Biochemist: What surface of the target does this minibinder cover?

Structural biologist: The target is a carbonic anhydrase from Saccharothrix, possibly just one domain of it. The binder lies along a helix, taking in the loop before it and a strand and turn near the C-terminus.

Biochemist: Here is the target sequence: MLDIDVTTFQRTWGPRLAAFAHGQWPTVLFVSCSDSRVVPNLITGAEPGKLFEYRTAGNVISPYTTSQPCSASATIEYAVNILGVRDIVVCGHSHCGAVGAAVRGDDLTLVPAVRQWVHGNGIGRESLSAEEADDPALTGAVIRHLATQLANLHTYPEVNRRVSDGRLRVHGWFYEVDTGEVRQLRDGFLVSL

And the starting binder: GEILPEDVDFTPNPLPLSEAENAQIRIVTFPDPDDPDYYIVAVVYKDKNGKWKLDSKVRGPKQ

Computed backbone of the complex, before any changes:
Amino acid sequence: MLDIDVTTFQRTWGPRLAAFAHGQWPTVLFVSCSDSRVVPNLITGAEPGKLFEYRTAGNVISPYTTSQPCSASATIEYAVNILGVRDIVVCGHSHCGAVGAAVRGDDLTLVPAVRQWVHGNGIGRESLSAEEADDPALTGAVIRHLATQLANLHTYPEVNRRVSDGRLRVHGWFYEVDTGEVRQLRDGFLVSL
Amino acid sequence: GEILPEDVDFTPNPLPLSEAENAQIRIVTFPDPDDPDYYIVAVVYKDKNGKWKLDSKVRGPKQ
């Protein structure tokens, strides 16, 4: 038995949702970690219908491919080419489990799909001193990982085209799970929104 | 501020994690000198001496 309440949302929002039978018109693609502490609609104040979402362990964006099915390629292409989102947000977060596992060198032999995901996507690719690995917020590692994910967006042809002609903006965010603060990555620095 | 390929030291020199939060990190795109059908997307950072260094790169197809 799930210990959840589905009645409150339906009562509050149900009367406002009828138009969704005719489609969706999000303006933002929000890419974030599957971490339960990251709740995009709460973080952004977005109501239903505003965010198109893509969530993975470690907020990973794989490079663009059509050589085989790719969830990132399909989801991002749909958001950009079909839905015409104006903004893509890639949101990394403090205390990231995937980044932390890689940085600490955790033994992932009992979770081989996780191991392949972490290693195959280059998460935490630099070994750290014990002091650096002891940063529980992992801010530097998460920022570096976030920069790599933002770079991978540039392998998506229509993302590049629409950014260059002003139809699309790309943002890197850092969300602190223990304060709720959001900062953006601008010219390599975390700054207030 | 455009960063040109000749401005970047492509010797492997990953950004130290202890410096990453305050580093000037940029994402730049260059034609792949070894294959004209591809381009390089690079994460670069400016080190303490003001030199652009390669952090990581990925290869993207043109178009």

How do they meet?

Structural biologist: The binder's first helix sits against target residues E132 and T139 to R144, while its sheet covers A147 to T155. Binder I25 pairs backbone to backbone with target G188, and binder E21 and D55 form salt bridges to target arginines. All these structures, and every verdict on whether binding rises, falls or holds, come from computation rather than measurement.

Biochemist: Take the replacement L15→E in the binder. What does the leucine touch?

Structural biologist: It lies in the loop before the first helix, its backbone hydrogen-bonded to target R144. The variant is a far poorer predicted binder, and the model cannot place it reliably. Glutamate could make the same backbone bond, so that contact doesn't explain the loss. An acid may be unwelcome near target E126.

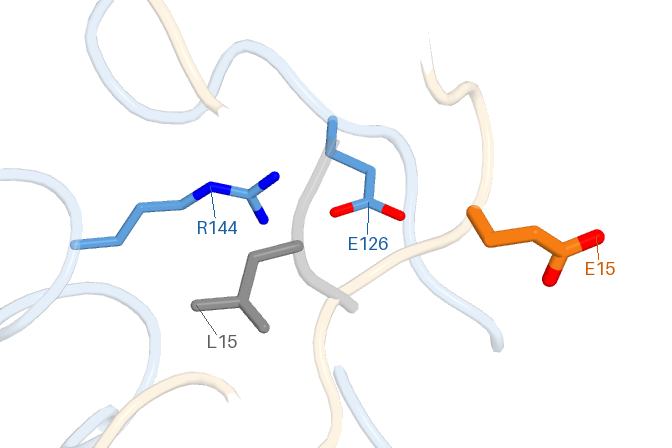
Binder L15→E, overlaid on the earlier pose near target E126 and R144, with the old side chain gray, the new one orange and target residues blue. Here and below, any dashes link polar atoms that lie close in one sampled model; a bond that most other predictions lack is treated as absent in the text.

Biochemist: What about its neighbor, P16→V?

Structural biologist: This loop proline only grazes target E126. With valine, the design scores far below the start and has no dependable docked position. Since proline restricts the backbone, its job may be to hold the loop in shape.

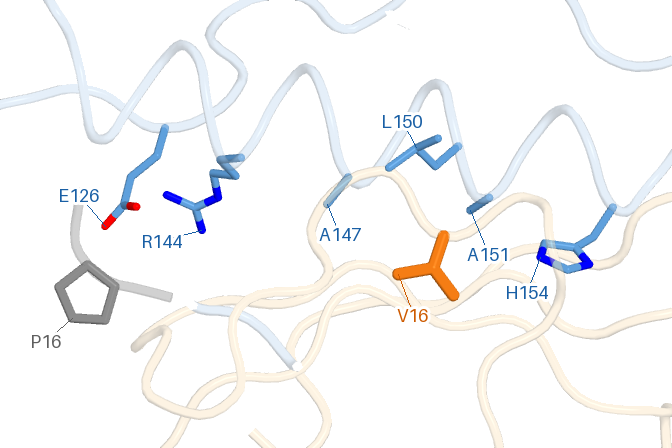
Binder P16→V, overlaid on the earlier pose near target E126, R144 and A147.

Biochemist: And L15→F/I25→N/I27→M together?

Structural biologist: Besides L15, this involves the binder's first strand, where I25 bonds to the backbone of target G188 and I27 rests on target L150, A151 and H154. The design ranks far worse, with no convincing complex. Losing β-branched residues could weaken the strand, but no single replacement can be blamed.

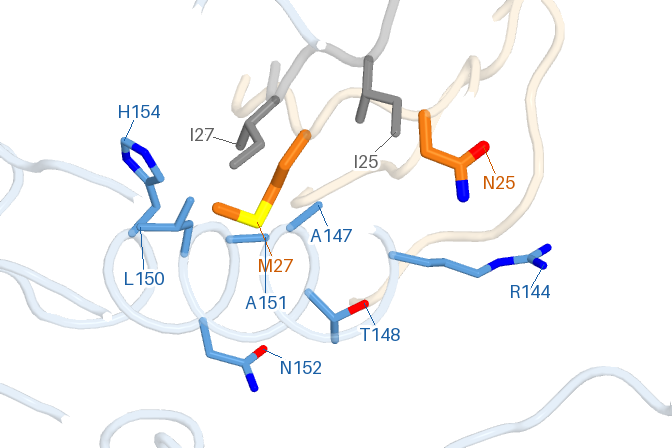
Binder I27→M and I25→N, overlaid on the earlier pose near target A147, L150, A151 and H154.

Biochemist: What happens with A20→L?

Structural biologist: The alanine, in the binder's helix, sits against target G140. By the model, the leucine version is far more likely to bind, and it becomes the best design so far. L20 keeps G140 and reaches target R144, which binder L17 stops packing against. Binder L17 gains a backbone hydrogen bond to target E132, and binder Q24 engages target D187 and G188. Glycine leaves room on a helix surface, so leucine may fill it and help seat the binder, though other residues might achieve that seating too.

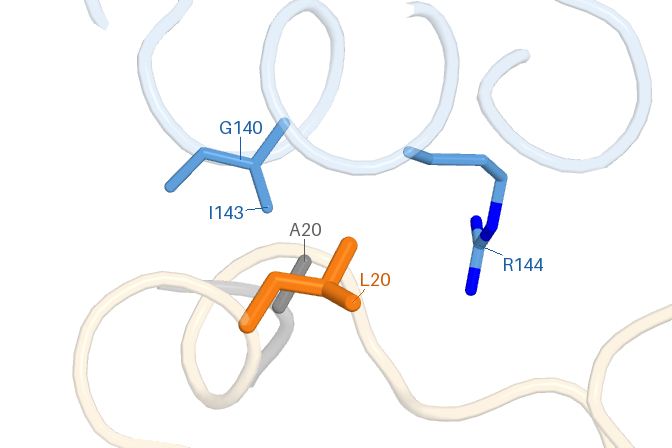
Binder A20→L beside target G140, I143 and R144.

Biochemist: With L20 in place, how does E21→N fare?

Structural biologist: This helix glutamate lies across target T139 and I143 and forms a salt bridge with target R183. The replacement scores far below the best design so far, leaving the binder's placement uncertain. Asparagine is shorter and neutral, so it probably gives up both the packing and the charge pair.

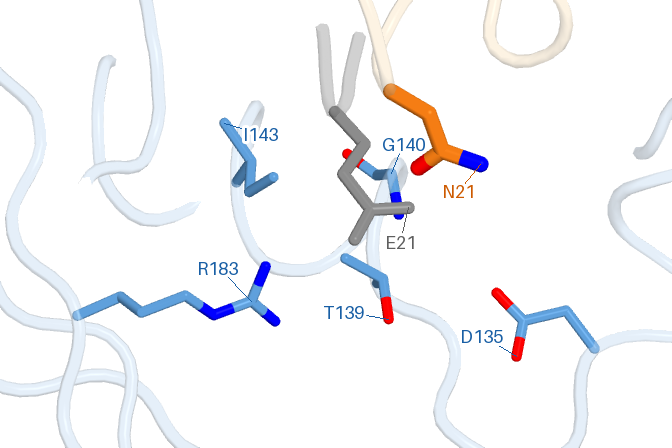
Binder E21→N with target T139, I143 and R183.

Biochemist: And E21→D/Q24→L/P61→D?

Structural biologist: E21 has the contacts just described. Q24, in the loop after the helix, hydrogen-bonds to the backbone of target D187 and leans on G188 and F189. P61, in the binder's third strand, brushes target T155 and P157. This is a much poorer predicted binder, without a trustworthy pose. Aspartate at 21 keeps the charge but may fall short of R183, and leucine's side chain cannot hydrogen-bond. Any of the replacements could be responsible.

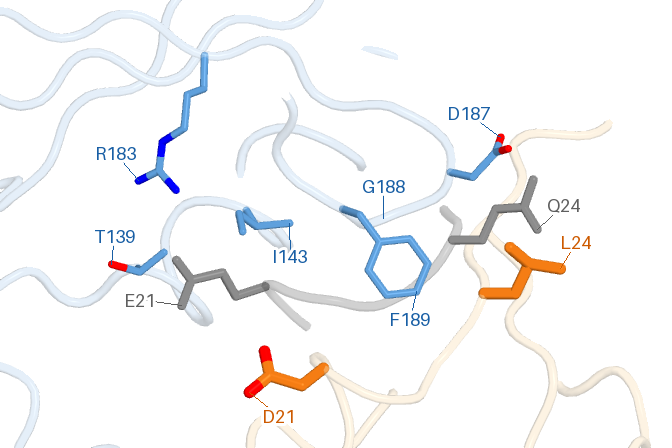
Binder Q24→L and E21→D near target I143, R183, D187 and F189.

Biochemist: What does D55→E do?

Structural biologist: D55, on the third strand, forms a salt bridge with target R144. The design ranks about level with the best so far, so aspartate stays. Glutamate makes the same bridge, suggesting that the flexible arginine can meet an acid of either length.

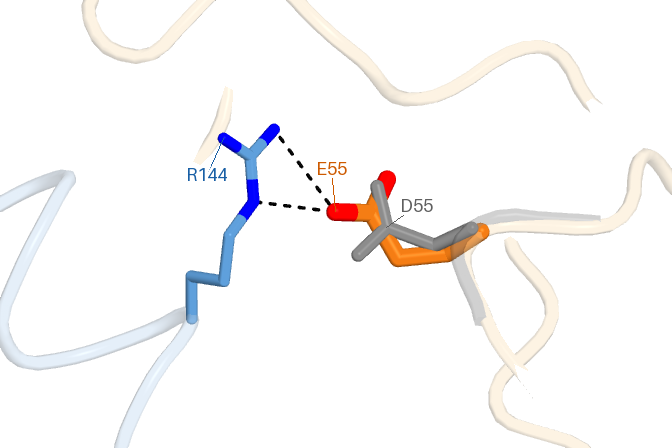
Binder D55→E beside target R144.

Biochemist: How about P12→R/L17→Y/L20→F?

Structural biologist: Loop residue P12 has no lasting contact. L17 touches target S127, E132 and A141, with its backbone bond to E132, and L20 covers target G140 and R144. The combination is a better predicted binder and is carried forward.

R12 forms a salt bridge with target E126, though it also approaches the positive R144. Y17 spreads across target V103, E126, L128, E132, A141 and R144, and adds a hydrogen bond to the E126 backbone. F20 adds target I143, and binder S18 gains a hydrogen bond to E132. Tyrosine plausibly suits this spot because its ring covers nonpolar surface while its hydroxyl can meet a backbone group, but the credit belongs to the set.

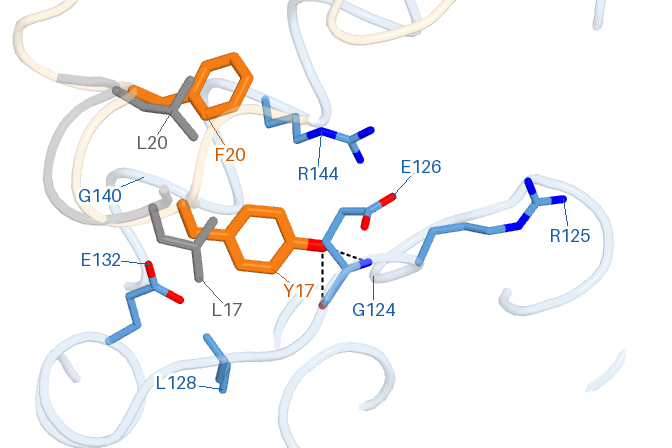
Binder L17→Y and L20→F among target E126, L128, E132, G140 and R144.

Biochemist: From there, Y17→L/F20→V/A23→S?

Structural biologist: Y17 and F20 make the contacts just described, and loop residue A23 only skims target G188 and F189. By the model, this design is much less likely to bind. L17 retains E132, A141 and R144 but loses V103, L128 and E126. V20 no longer reaches R144, binder S18 loses a hydrogen bond to E132, and S23 remains marginal. The shrunken patch around position 17 is a plausible cause, though it isn't isolated.

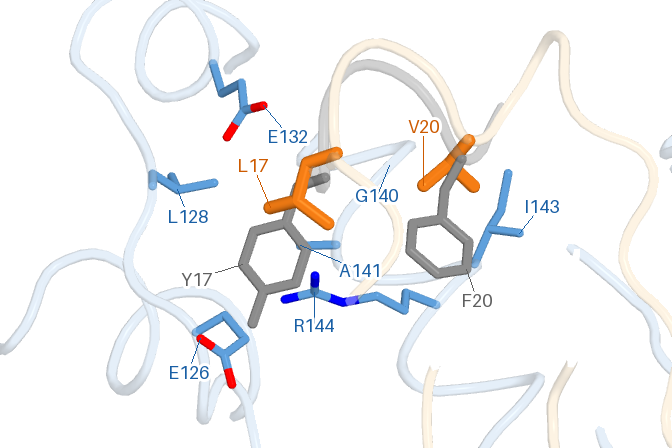
Binder Y17→L and F20→V near target E126, L128, G140 and R144.

Biochemist: What of A23→S/I27→L/V43→I?

Structural biologist: A23 is at the fringe. I27 now lies on target A147, L150 and A151, and V43, on the second strand, on A147 and T148. The result ranks far worse than the best design so far. S23 still hardly engages, L27 loses A147, and I43 adds A151. Farther off, binder F20 leaves G140, and binder E21 loses both T139 and its bridge to R183. The sheet seems to fit these small target residues closely, so reshaping it may shift the binder's helix.

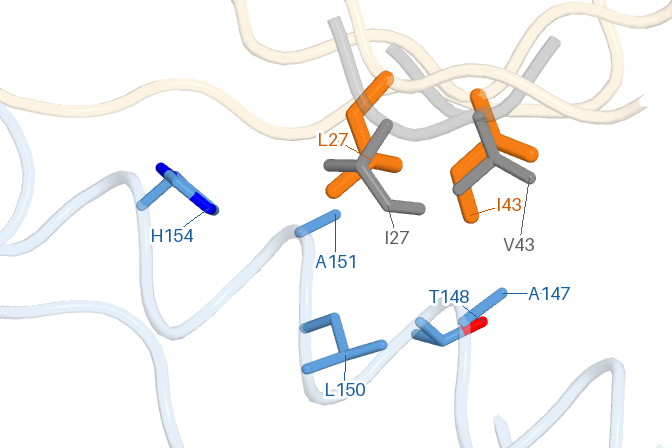
Binder I27→L and V43→I against target A147, T148, L150 and A151.

Biochemist: And Y17→R/F20→E/N22→F?

Structural biologist: All are in the helix. Y17 fills its patch around target L128, F20 covers G140, I143 and R144, and N22 has only a glancing contact with F189. The design scores far below the best so far, and no reliable complex emerges. Putting charges where aromatic rings cover largely nonpolar surface is probably costly, although F22 may contribute too.

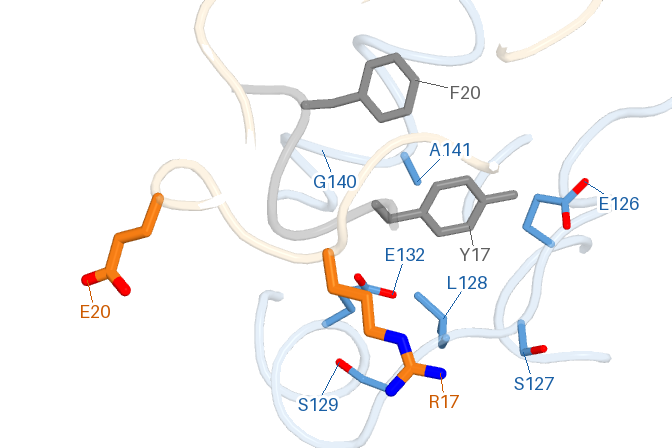
Binder Y17→R and F20→E, overlaid on the earlier pose near target L128, E132, G140 and A141.

Biochemist: What about S18→R/E21→Y/T29→Q?

Structural biologist: S18 packs and hydrogen-bonds against target E132, E21 bridges to R183, and T29, on the first strand, scarcely meets target H154 and N160. This is a far poorer predicted binder, with an unresolved pose. Arginine could pair with E132 in principle but may be too bulky here. Tyrosine removes the charge at 21, consistent with the result for asparagine alone.

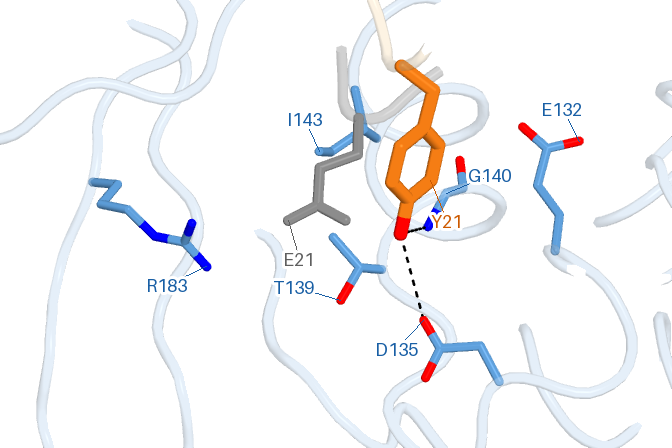
Binder E21→Y near target T139, I143 and R183.

Biochemist: How does Y17→H/I25→Q/Q63→W do?

Structural biologist: Y17 has its broad patch, I25 its backbone pairing with target G188, and the terminal Q63 a faint contact with target P157. The design ranks far worse, and the model settles on no clear placement. Histidine may be too short and polar to replace tyrosine, and glutamine may support the strand less well, but the effects can't be separated.

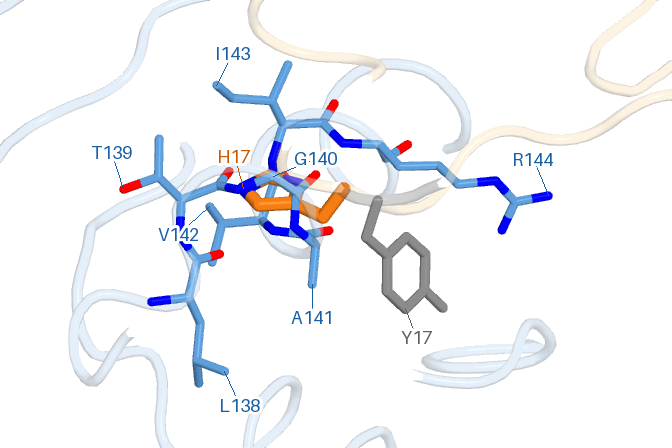
Binder Y17→H, overlaid on the earlier pose near target G140, A141 and R144.

Biochemist: And F10→W/F20→A/Q24→E?

Structural biologist: Loop residue F10 makes no consistent contact. F20 covers target G140, I143 and R144, while Q24 touches G188 and F189 and bonds to the D187 backbone. This design scores above the best so far and takes its place.

W10 also makes no consistent contact. A20 keeps G140 and I143, and E24 keeps its packing but lacks the hydrogen bond. Binder L15 now packs against target R144, Y17 adds S127, and R12 nears the like-charged R125, while binder V58 loses A151. The contacts don't clearly explain the gain. With Y17 and L15 against R144, bulk at 20 may be dispensable.

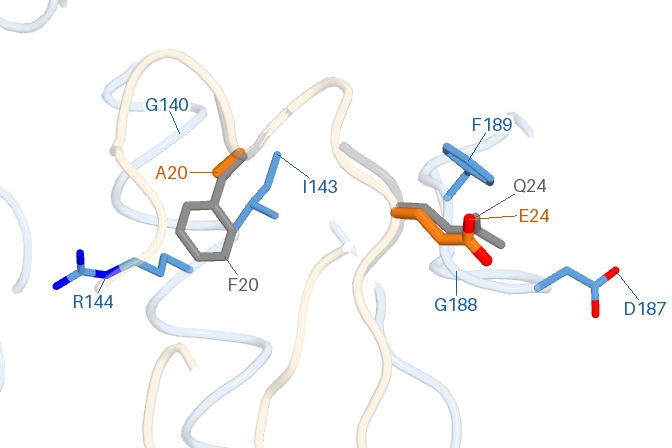
Binder F20→A and Q24→E near target G140, I143, R144, G188 and F189.

Biochemist: What happens with R12→L/A20→Q/E24→T?

Structural biologist: R12 pairs with target E126 and lies against R125, A20 sits on G140 and I143, and E24 on G188 and F189. By the model, the variant is far less likely to bind, and its pose is unreliable. Leucine cannot form the salt bridge, and glutamine brings a polar group to a nonpolar spot. Either could matter, as could T24.

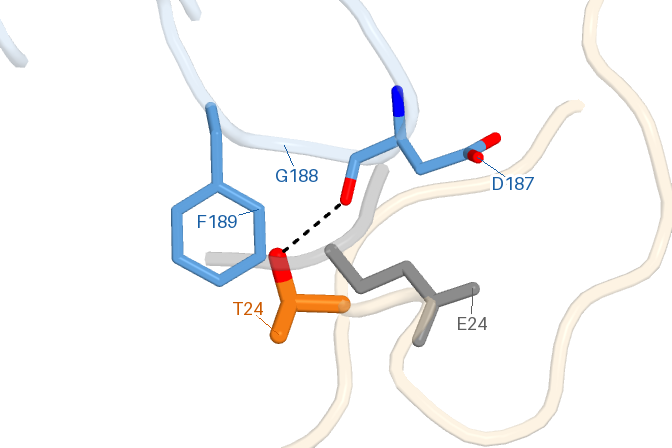
Binder E24→T near target D187, G188 and F189.

Biochemist: Which design comes out best overall?

Structural biologist: The one carrying F10→W/P12→R/L17→Y/Q24→E, with position 20 back at alanine. It is a far better predicted binder than the start, and its interface is modelled with confidence.

Its sequence is: GEILPEDVDWTRNPLPYSEAENAEIRIVTFPDPDDPDYYIVAVVYKDKNGKWKLDSKVRGPKQ

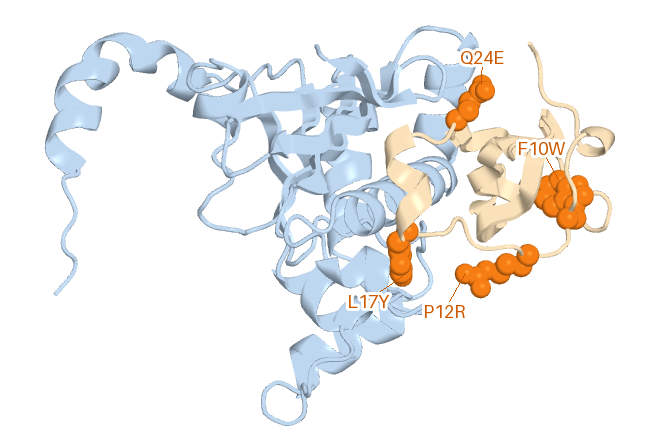
The final complex, with the target pale blue, the binder pale orange and side chains that differ from the start as orange spheres.

Biochemist: So what does this target want from a binder?

Structural biologist: The predictions favor tyrosine at binder position 17, lying between target L128, A141 and R144, and glutamate at 21, reaching across I143 to R183. They favor an acid of either length at 55 for target R144, and a nonpolar residue at 20 over G140, where the preferred size seems to depend on the neighbors. Arginine at 12 near target E126 and serine at 18 against E132 belong to the best design, though neither is tested alone.

In the sheet, they favor keeping I25 paired with target G188, and I27, V41 and V43 fitted to the helix face around A147 and A151. They argue against an acid at 15, valine in place of P16, and a shorter, neutral residue at 21. Less certainly, since those replacements come in groups, they discourage polar or charged residues at 20, giving up the tyrosine at 17, and reshaping the sheet's nonpolar side chains.